Interviewer: The binder covers a surface of strands and adjoining loops on Pseudomonas single-stranded DNA-binding protein.

The target sequence: MELKVEVEGIKKSGVSKSNTPYFILACYVVLPGVKHPQACDLFSDKALNPGTYDVPAAFSIKENRPHFELKLSEAKGSKIGQAA

The starting helical minibinder: NNAINARLLLYQLKLPFFEAFPGSELMREIARVMLENLPEDQEEFREAIEEADEDMAELYRSVYDRFDEYREELEEYLAQ

Modelled complex:
Amino acid sequence: MELKVEVEGIKKSGVSKSNTPYFILACYVVLPGVKHPQACDLFSDKALNPGTYDVPAAFSIKENRPHFELKLSEAKGSKIGQAA
Amino acid sequence: NNAINARLLLYQLKLPFFEAFPGSELMREIARVMLENLPEDQEEFREAIEEADEDMAELYRSVYDRFDEYREELEEYLAQ
């Protein structure tokens, strides 16, 4: 399934202890049937420019543990096609 | 490790997220598994706070401090 994510910008960026860059994105997540977008600071291993994205989401249960992934690396920007 | 960050998002979105998908068997199964694993998740978040840099630790702590609240919300959702 896909969820709509509104990226407001990069709140923080850094390098983890394992020497991997990361970002904390200030976002709103739009949930189906919920009236208000949910403000959420999202961890990401990639930077995203401000904008609205359709982001693949997956639920799974792995070793009796719940997982919800928001695949920001597969985000597709909402884009207004404009002629130059 | 992305596993703890996947659970982080479940706790960040909490009750509104489960209300968005009422009646889904998958969502109810996820809620049940979350409830069963809260003590273990709480311990994993505590350890992650110790190992993370200041910015990530702050993010993990914002969820870690609310685990009693999450337990009550999950119980309420599953009682429906």

How does it sit?

Designer: Its first two helices cover a nonpolar patch around target Phe59, Pro66 and Phe68, with acidic side chains beside target Arg65. The third lies by target Tyr22 and Ile24. Every structure and outcome here comes from prediction, with no laboratory measurement. Each round changes the template, the best binder so far.

Interviewer: We begin with E40G and D53F. Glu40 forms a salt bridge with target Arg65, and Asp53 hydrogen-bonds to target Tyr22.

Designer: The variant ranks lower and cannot be placed reliably. Both polar links are given up together, so either loss could be responsible.

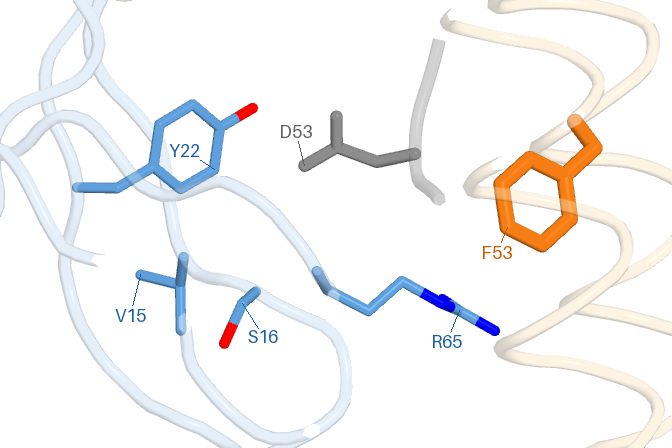
D53F overlaid on the template's pose near target Tyr22 and Arg65, with the old side chain gray, the new orange and target residues blue. The close-ups each come from a single predicted structure, whose polar contacts are dashed; the description keeps to bonds found in a majority of the models.

Interviewer: What about K14A? Lys14, in the first helix, has no consistent target partner.

Designer: Computed binding goes up, and this becomes the template. Ala14 has no partner either, though binder Leu10 now reaches target Phe59. Removing a long, charged side chain may let the helix settle differently.

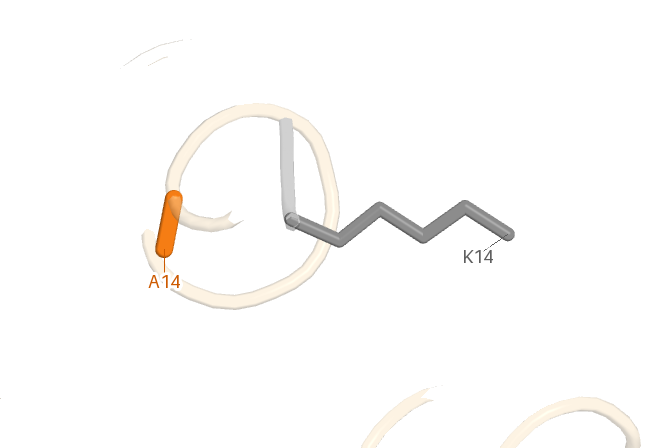
K14A, with no target residue close enough to show.

Interviewer: M27H and E40D alter the second helix, where Met27 rests against target Phe59 and Glu40 pairs with target Arg65.

Designer: Predicted binding is essentially unchanged. His27 loses its contact and the shorter Asp40 only grazes the arginine, so neither original interaction seems essential.

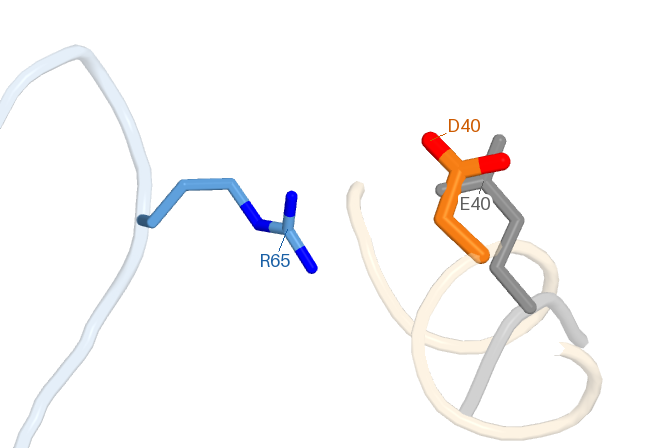
E40D beside target Arg65.

Interviewer: How do P16I, F17S, E50R and E51V fare? Pro16 meets target Gln38, and Phe17 target Leu3, Leu31, Phe59 and Phe68. Glu50 is free, while Glu51's backbone hydrogen-bonds to target Lys17.

Designer: They rank about level. Ser17 gives up most of that packing, but Ile16 adds target Leu31 and Val34, perhaps compensating. Arg50 stays free, and Val51 keeps the backbone bond.

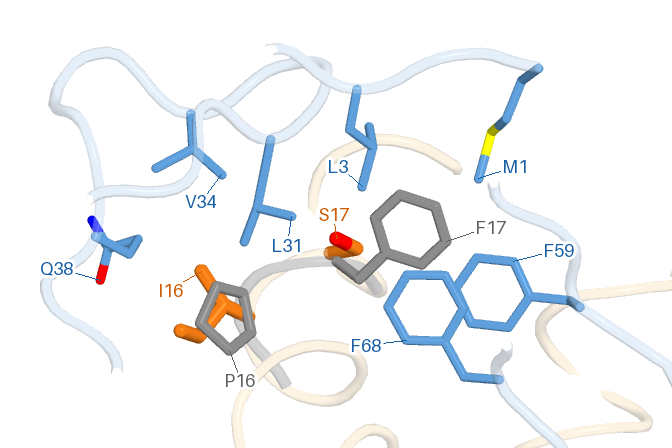
P16I and F17S among target Leu31, Val34, Gln38, Phe59 and Phe68.

Interviewer: A52Y and D53V fall in a binder loop. Ala52 brushes target Lys17, and Asp53 bonds to target Tyr22.

Designer: Predicted binding is sharply reduced, with no dependable pose. Both variants lacking Asp53 suffer, suggesting its hydrogen bond matters, though each carries another change.

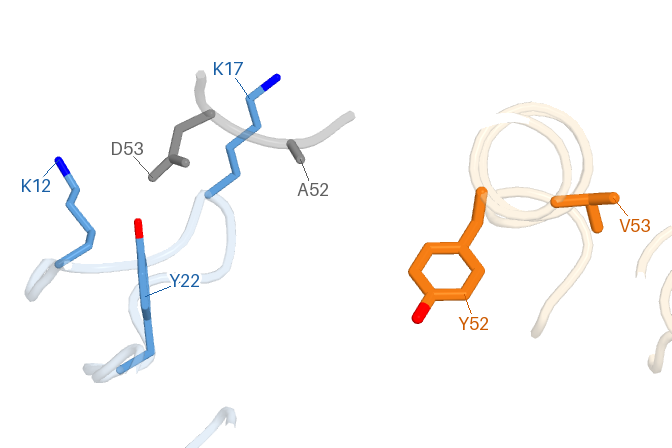
A52Y and D53V overlaid on the template's pose near target Lys17 and Tyr22.

Interviewer: And L13D with E51H? Leu13 nestles against target Val29, Cys40 and Phe68; Glu51 has its backbone bond.

Designer: The pair ranks far lower, and its placement is uncertain. Burying a charge in that nonpolar pocket would be costly, whereas a backbone bond should tolerate various side chains.

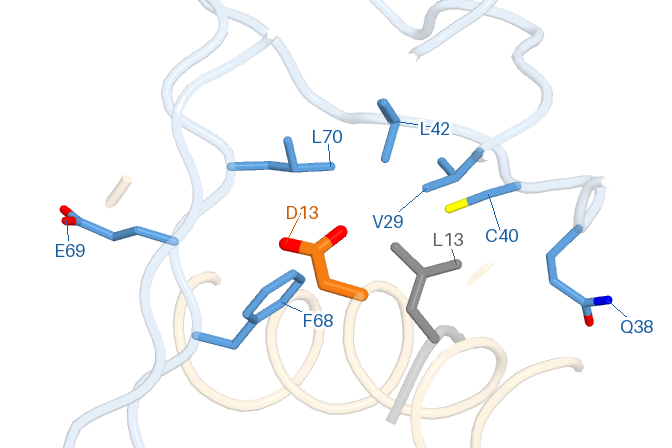
L13D overlaid on the template's pose by target Val29, Cys40 and Phe68.

Interviewer: Take F18I and D55N. Phe18 has no regular target contact, and Asp55, in the third helix, forms a salt bridge with target Lys12.

Designer: This outperforms the template in silico, and both changes carry forward. Ile18 stays off the interface. Asn55 still touches the lysine, adds target Tyr22 and hydrogen-bonds to target Ser13's backbone. Its amide can donate a bond, which may outweigh the lost charge.

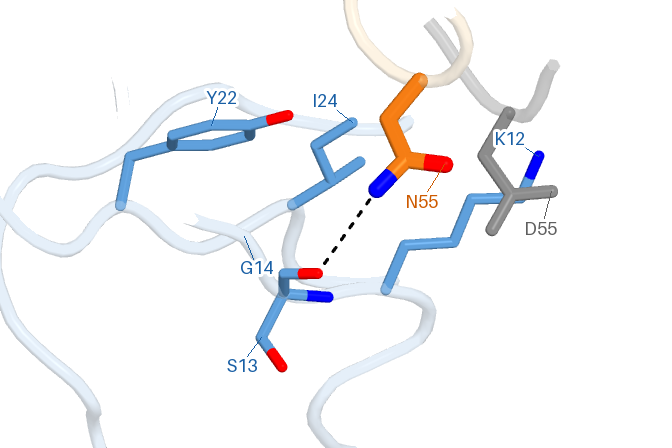
D55N near target Lys12, Ser13 and Tyr22.

Interviewer: What follows from A6D and M56Q? Ala6 skims target His67 and Phe68, while Met56 lies against target Tyr22, Ile24 and Phe43.

Designer: Computed binding holds steady. Asp6 remains peripheral and Gln56 keeps only the tyrosine, so this edge apparently tolerates polar side chains.

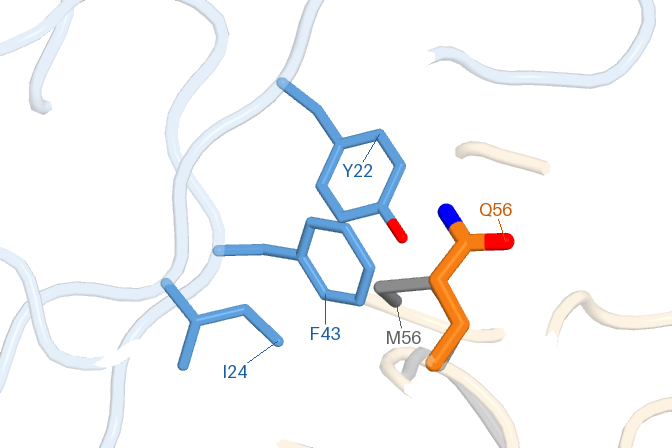
M56Q beside target Tyr22, Ile24 and Phe43.

Interviewer: Now V33A with E51H. Val33 contacts target Arg65 and Pro66, and Glu51 still bonds to target Lys17.

Designer: Predicted binding is improved, giving a new template. Ala33 touches only the proline, and His51 retains the backbone bond. A smaller residue at 33 may seat the helix better, but the two effects cannot be separated.

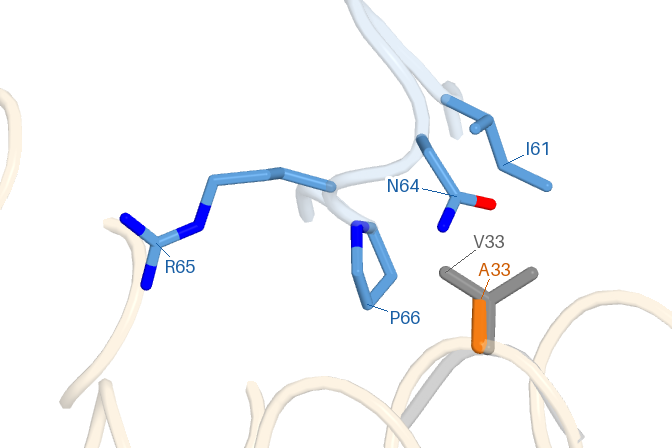
V33A near target Arg65 and Pro66.

Interviewer: Consider L13N and H51E, replacing the leucine against target Val29, Cys40 and Phe68 and the histidine by target Lys17.

Designer: Computed binding goes down steeply. Asn13 makes only glancing contacts, while Glu51 keeps the backbone bond. Earlier templates carry Glu51, so position 13 is the likelier cause: even an uncharged polar group seems unsuitable there.

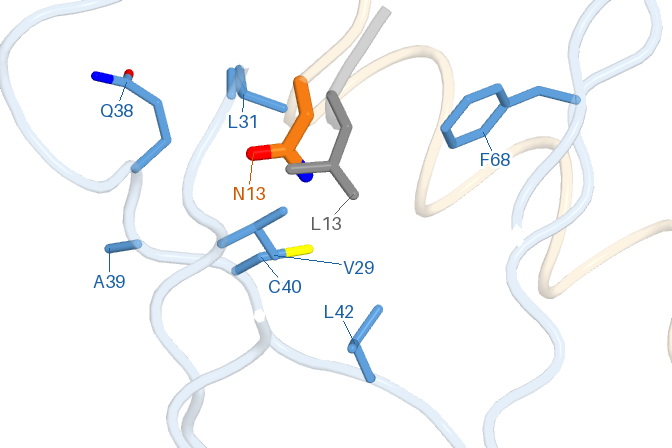
L13N among target Val29, Gln38, Cys40 and Phe68.

Interviewer: E29K reverses the charge of a glutamate leaning on target Ile61. Does that register?

Designer: It ranks about the same. Lys29 only brushes the isoleucine, a nonpolar neighbor with little reason to prefer either charge.

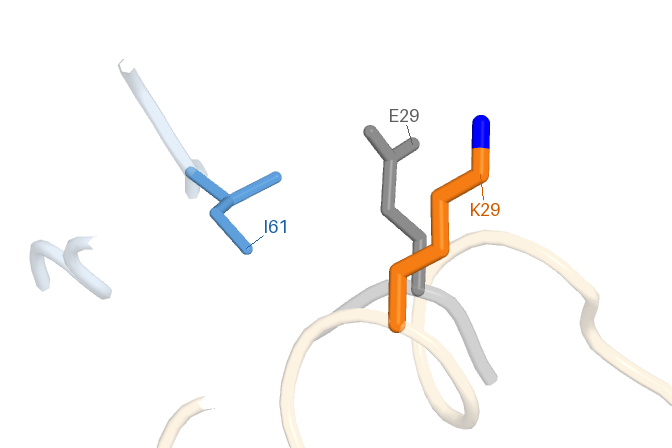
E29K beside target Ile61.

Interviewer: I18F restores the original residue where Ile18 has no target partner.

Designer: Predicted binding is unchanged, and Phe18 finds no partner either. That points to D55N as the source of their earlier joint gain.

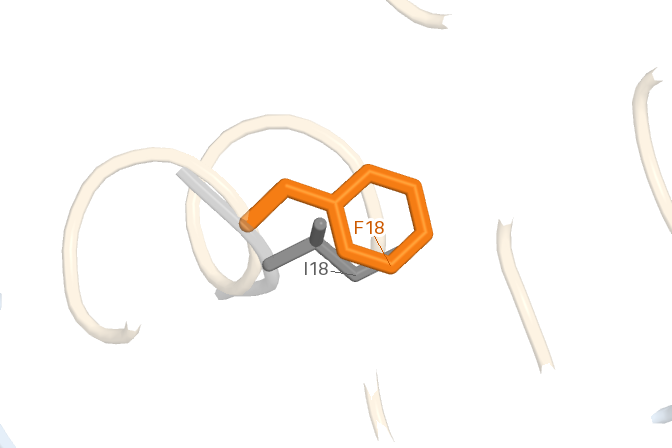
I18F, with no target residue near enough to draw.

Interviewer: What of F21L? Phe21, in a binder loop, touches target Pro32.

Designer: The ranking hardly moves. Leu21 loses the contact, so the ring probably contributes little.

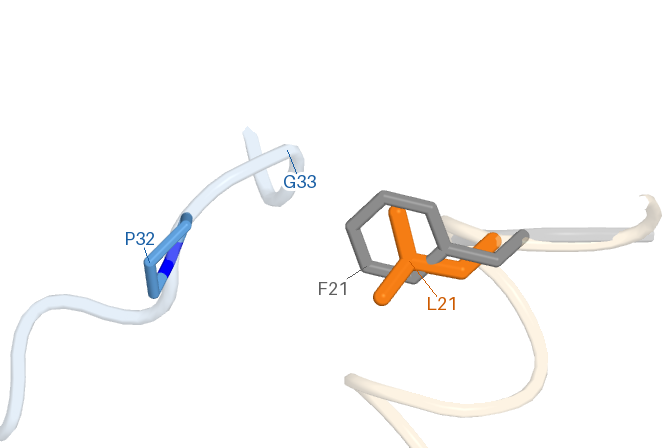
F21L near target Pro32 and Gly33.

Interviewer: Then come Q12N and E44R. Gln12 touches target Cys40 and hydrogen-bonds to target Asp41's backbone; Glu44 pairs with target Arg65.

Designer: Computed binding stays about level. Asn12 loses the bond, and Arg44 puts like charges together. New contacts from binder Leu13 to target Leu31 and binder Ala14 to target Phe68 may offset this.

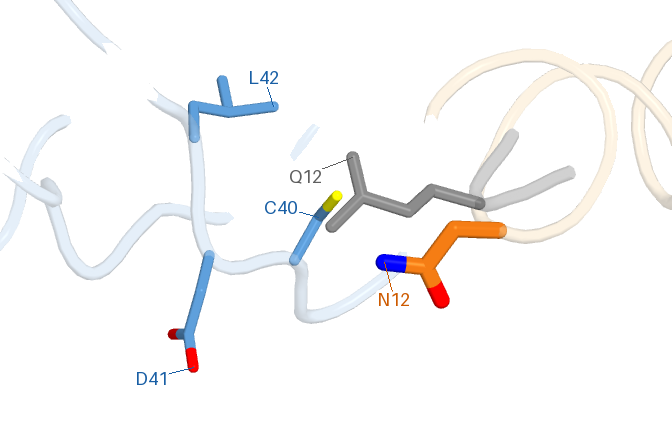
Q12N near target Cys40 and Asp41.

Interviewer: How about R7S, L10A, N55D and R61E? Arg7 sits against target Arg65, Leu10 against target Pro66, and Asn55 bonds to target Ser13. Binder Arg61 is free.

Designer: Together they are predicted to diminish binding greatly. Ser7 and Glu61 have no partners, Ala10 merely grazes target Phe68, and Asp55 trades the backbone bond for its old salt bridge. Lost packing at 10 and the reversal at 55 are both plausible causes.

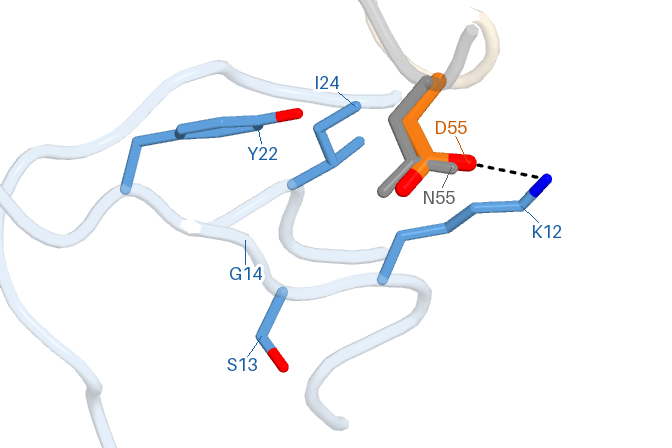
N55D near target Lys12, Ser13 and Tyr22.

Interviewer: With A6S and L59W, the old residues are Ala6, on target His67, and Leu59, on target Ile24 and Asp41.

Designer: The variant underperforms in silico. Ser6 gains hydrogen bonds to target His67 and Phe68, and Trp59 reaches target Phe43 and bonds to target Asp41's backbone. However, binder Gln12 loses its bond there and binder Met56 leaves target Ile24, so the bulky ring may displace its neighbors.

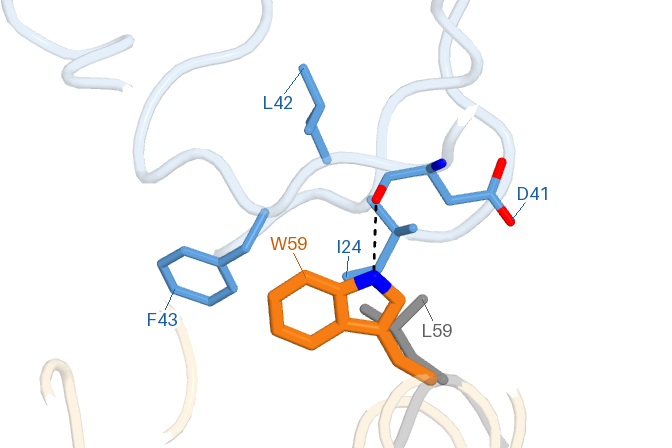
L59W among target Ile24, Asp41 and Phe43.

Interviewer: What happens with A6L, R7A, F17M and I30M? Ala6 touches target His67, and Arg7 target Arg65. Phe17 covers target Met1, Leu31, Pro32 and Phe59, and Ile30 target Phe59 and Ile61.

Designer: The combination ranks far higher and becomes the template. Leu6 makes only light contact, and Ala7 removes a positive charge beside the arginine. Met17 exchanges target Met1 for Phe68, while Met30 adds target Pro66. Flexible methionines may fit the patch better and repulsion may ease, but no change is isolated.

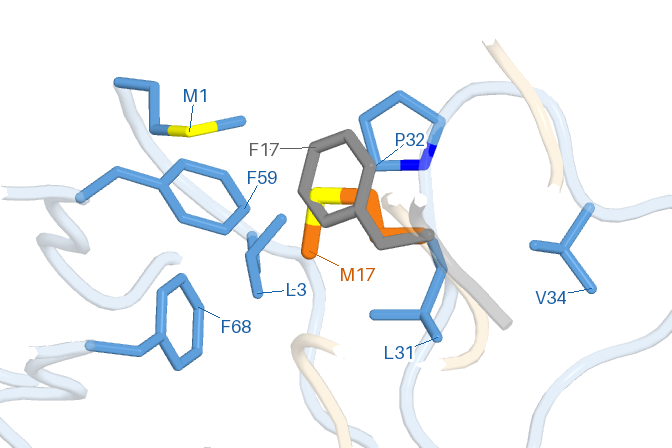
F17M among target Leu31, Pro32, Phe59 and Phe68.

Interviewer: And A33N, where Ala33 rests on target Pro66?

Designer: Predicted binding is reduced. Asn33 also touches target Asn64, but binder Glu36 loses its hydrogen bond to that residue. The larger, polar side chain may crowd this turn.

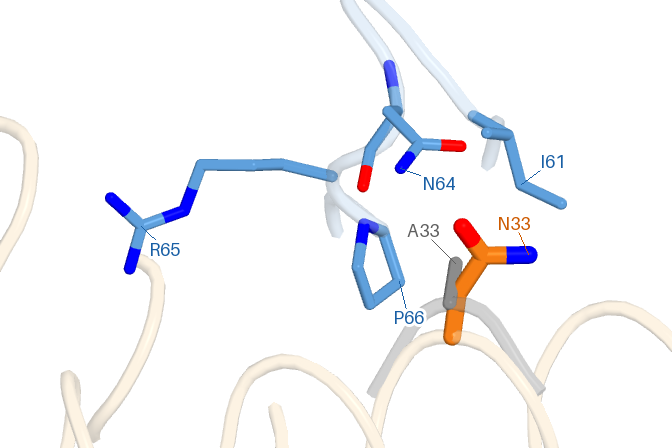
A33N near target Asn64 and Pro66.

Interviewer: What about M30L and E58D? Met30 spans target Phe59, Ile61 and Pro66, and Glu58 pairs with target Lys12.

Designer: They rank lower. Asp58 preserves the salt bridge, but Leu30 keeps only the phenylalanine, which suggests that methionine's reach matters.

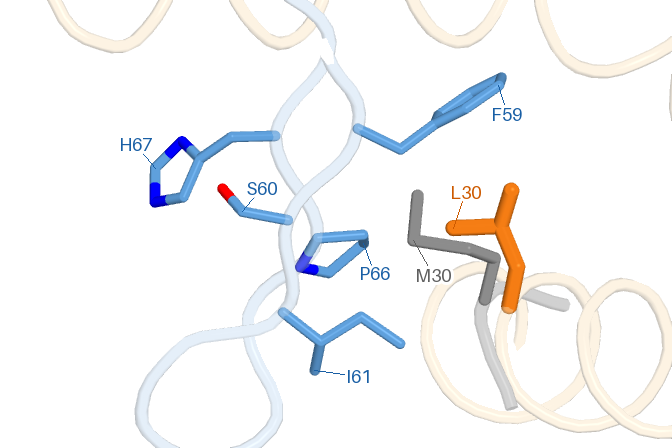
M30L near target Phe59, Ile61 and Pro66.

Interviewer: Which design comes out best overall?

Designer: The template carrying A6L, R7A, K14A, F17M, F18I, I30M, V33A, E51H and D55N. It ranks far above the start, with a confidently predicted interface.

Its sequence: NNAINLALLLYQLALPMIEAFPGSELMREMARAMLENLPEDQEEFREAIEHADENMAELYRSVYDRFDEYREELEEYLAQ

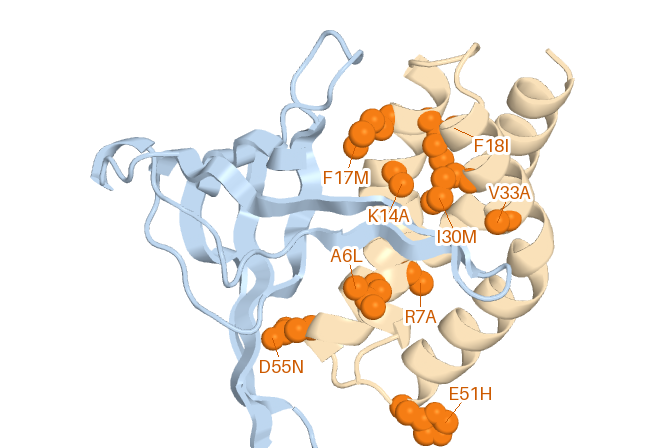
The final complex, with the target pale blue, the binder pale orange and side chains differing from the start as orange spheres.

Interviewer: So what does this target want?

Designer: The predictions favor a nonpolar center: binder Leu13 against target Val29, Cys40 and Phe68, with Leu10, Met17 and Met30 covering the patch around target Phe59 and Pro66. They favor small alanines at binder positions 14 and 33. Around the edge, they favor Asp53 bonding to target Tyr22 and Asn55 to target Ser13's backbone. Acidic residues pair with target Arg65, though individual bridges appear dispensable, and binder positions 18, 21 and 29 tolerate the changes tried.

The clearest things to avoid are a polar residue at binder position 13 and asparagine at 33. Nonpolar replacements at 53, alanine at 10, leucine at 30 and tryptophan at 59 also look unfavorable, though each appears only alongside other changes.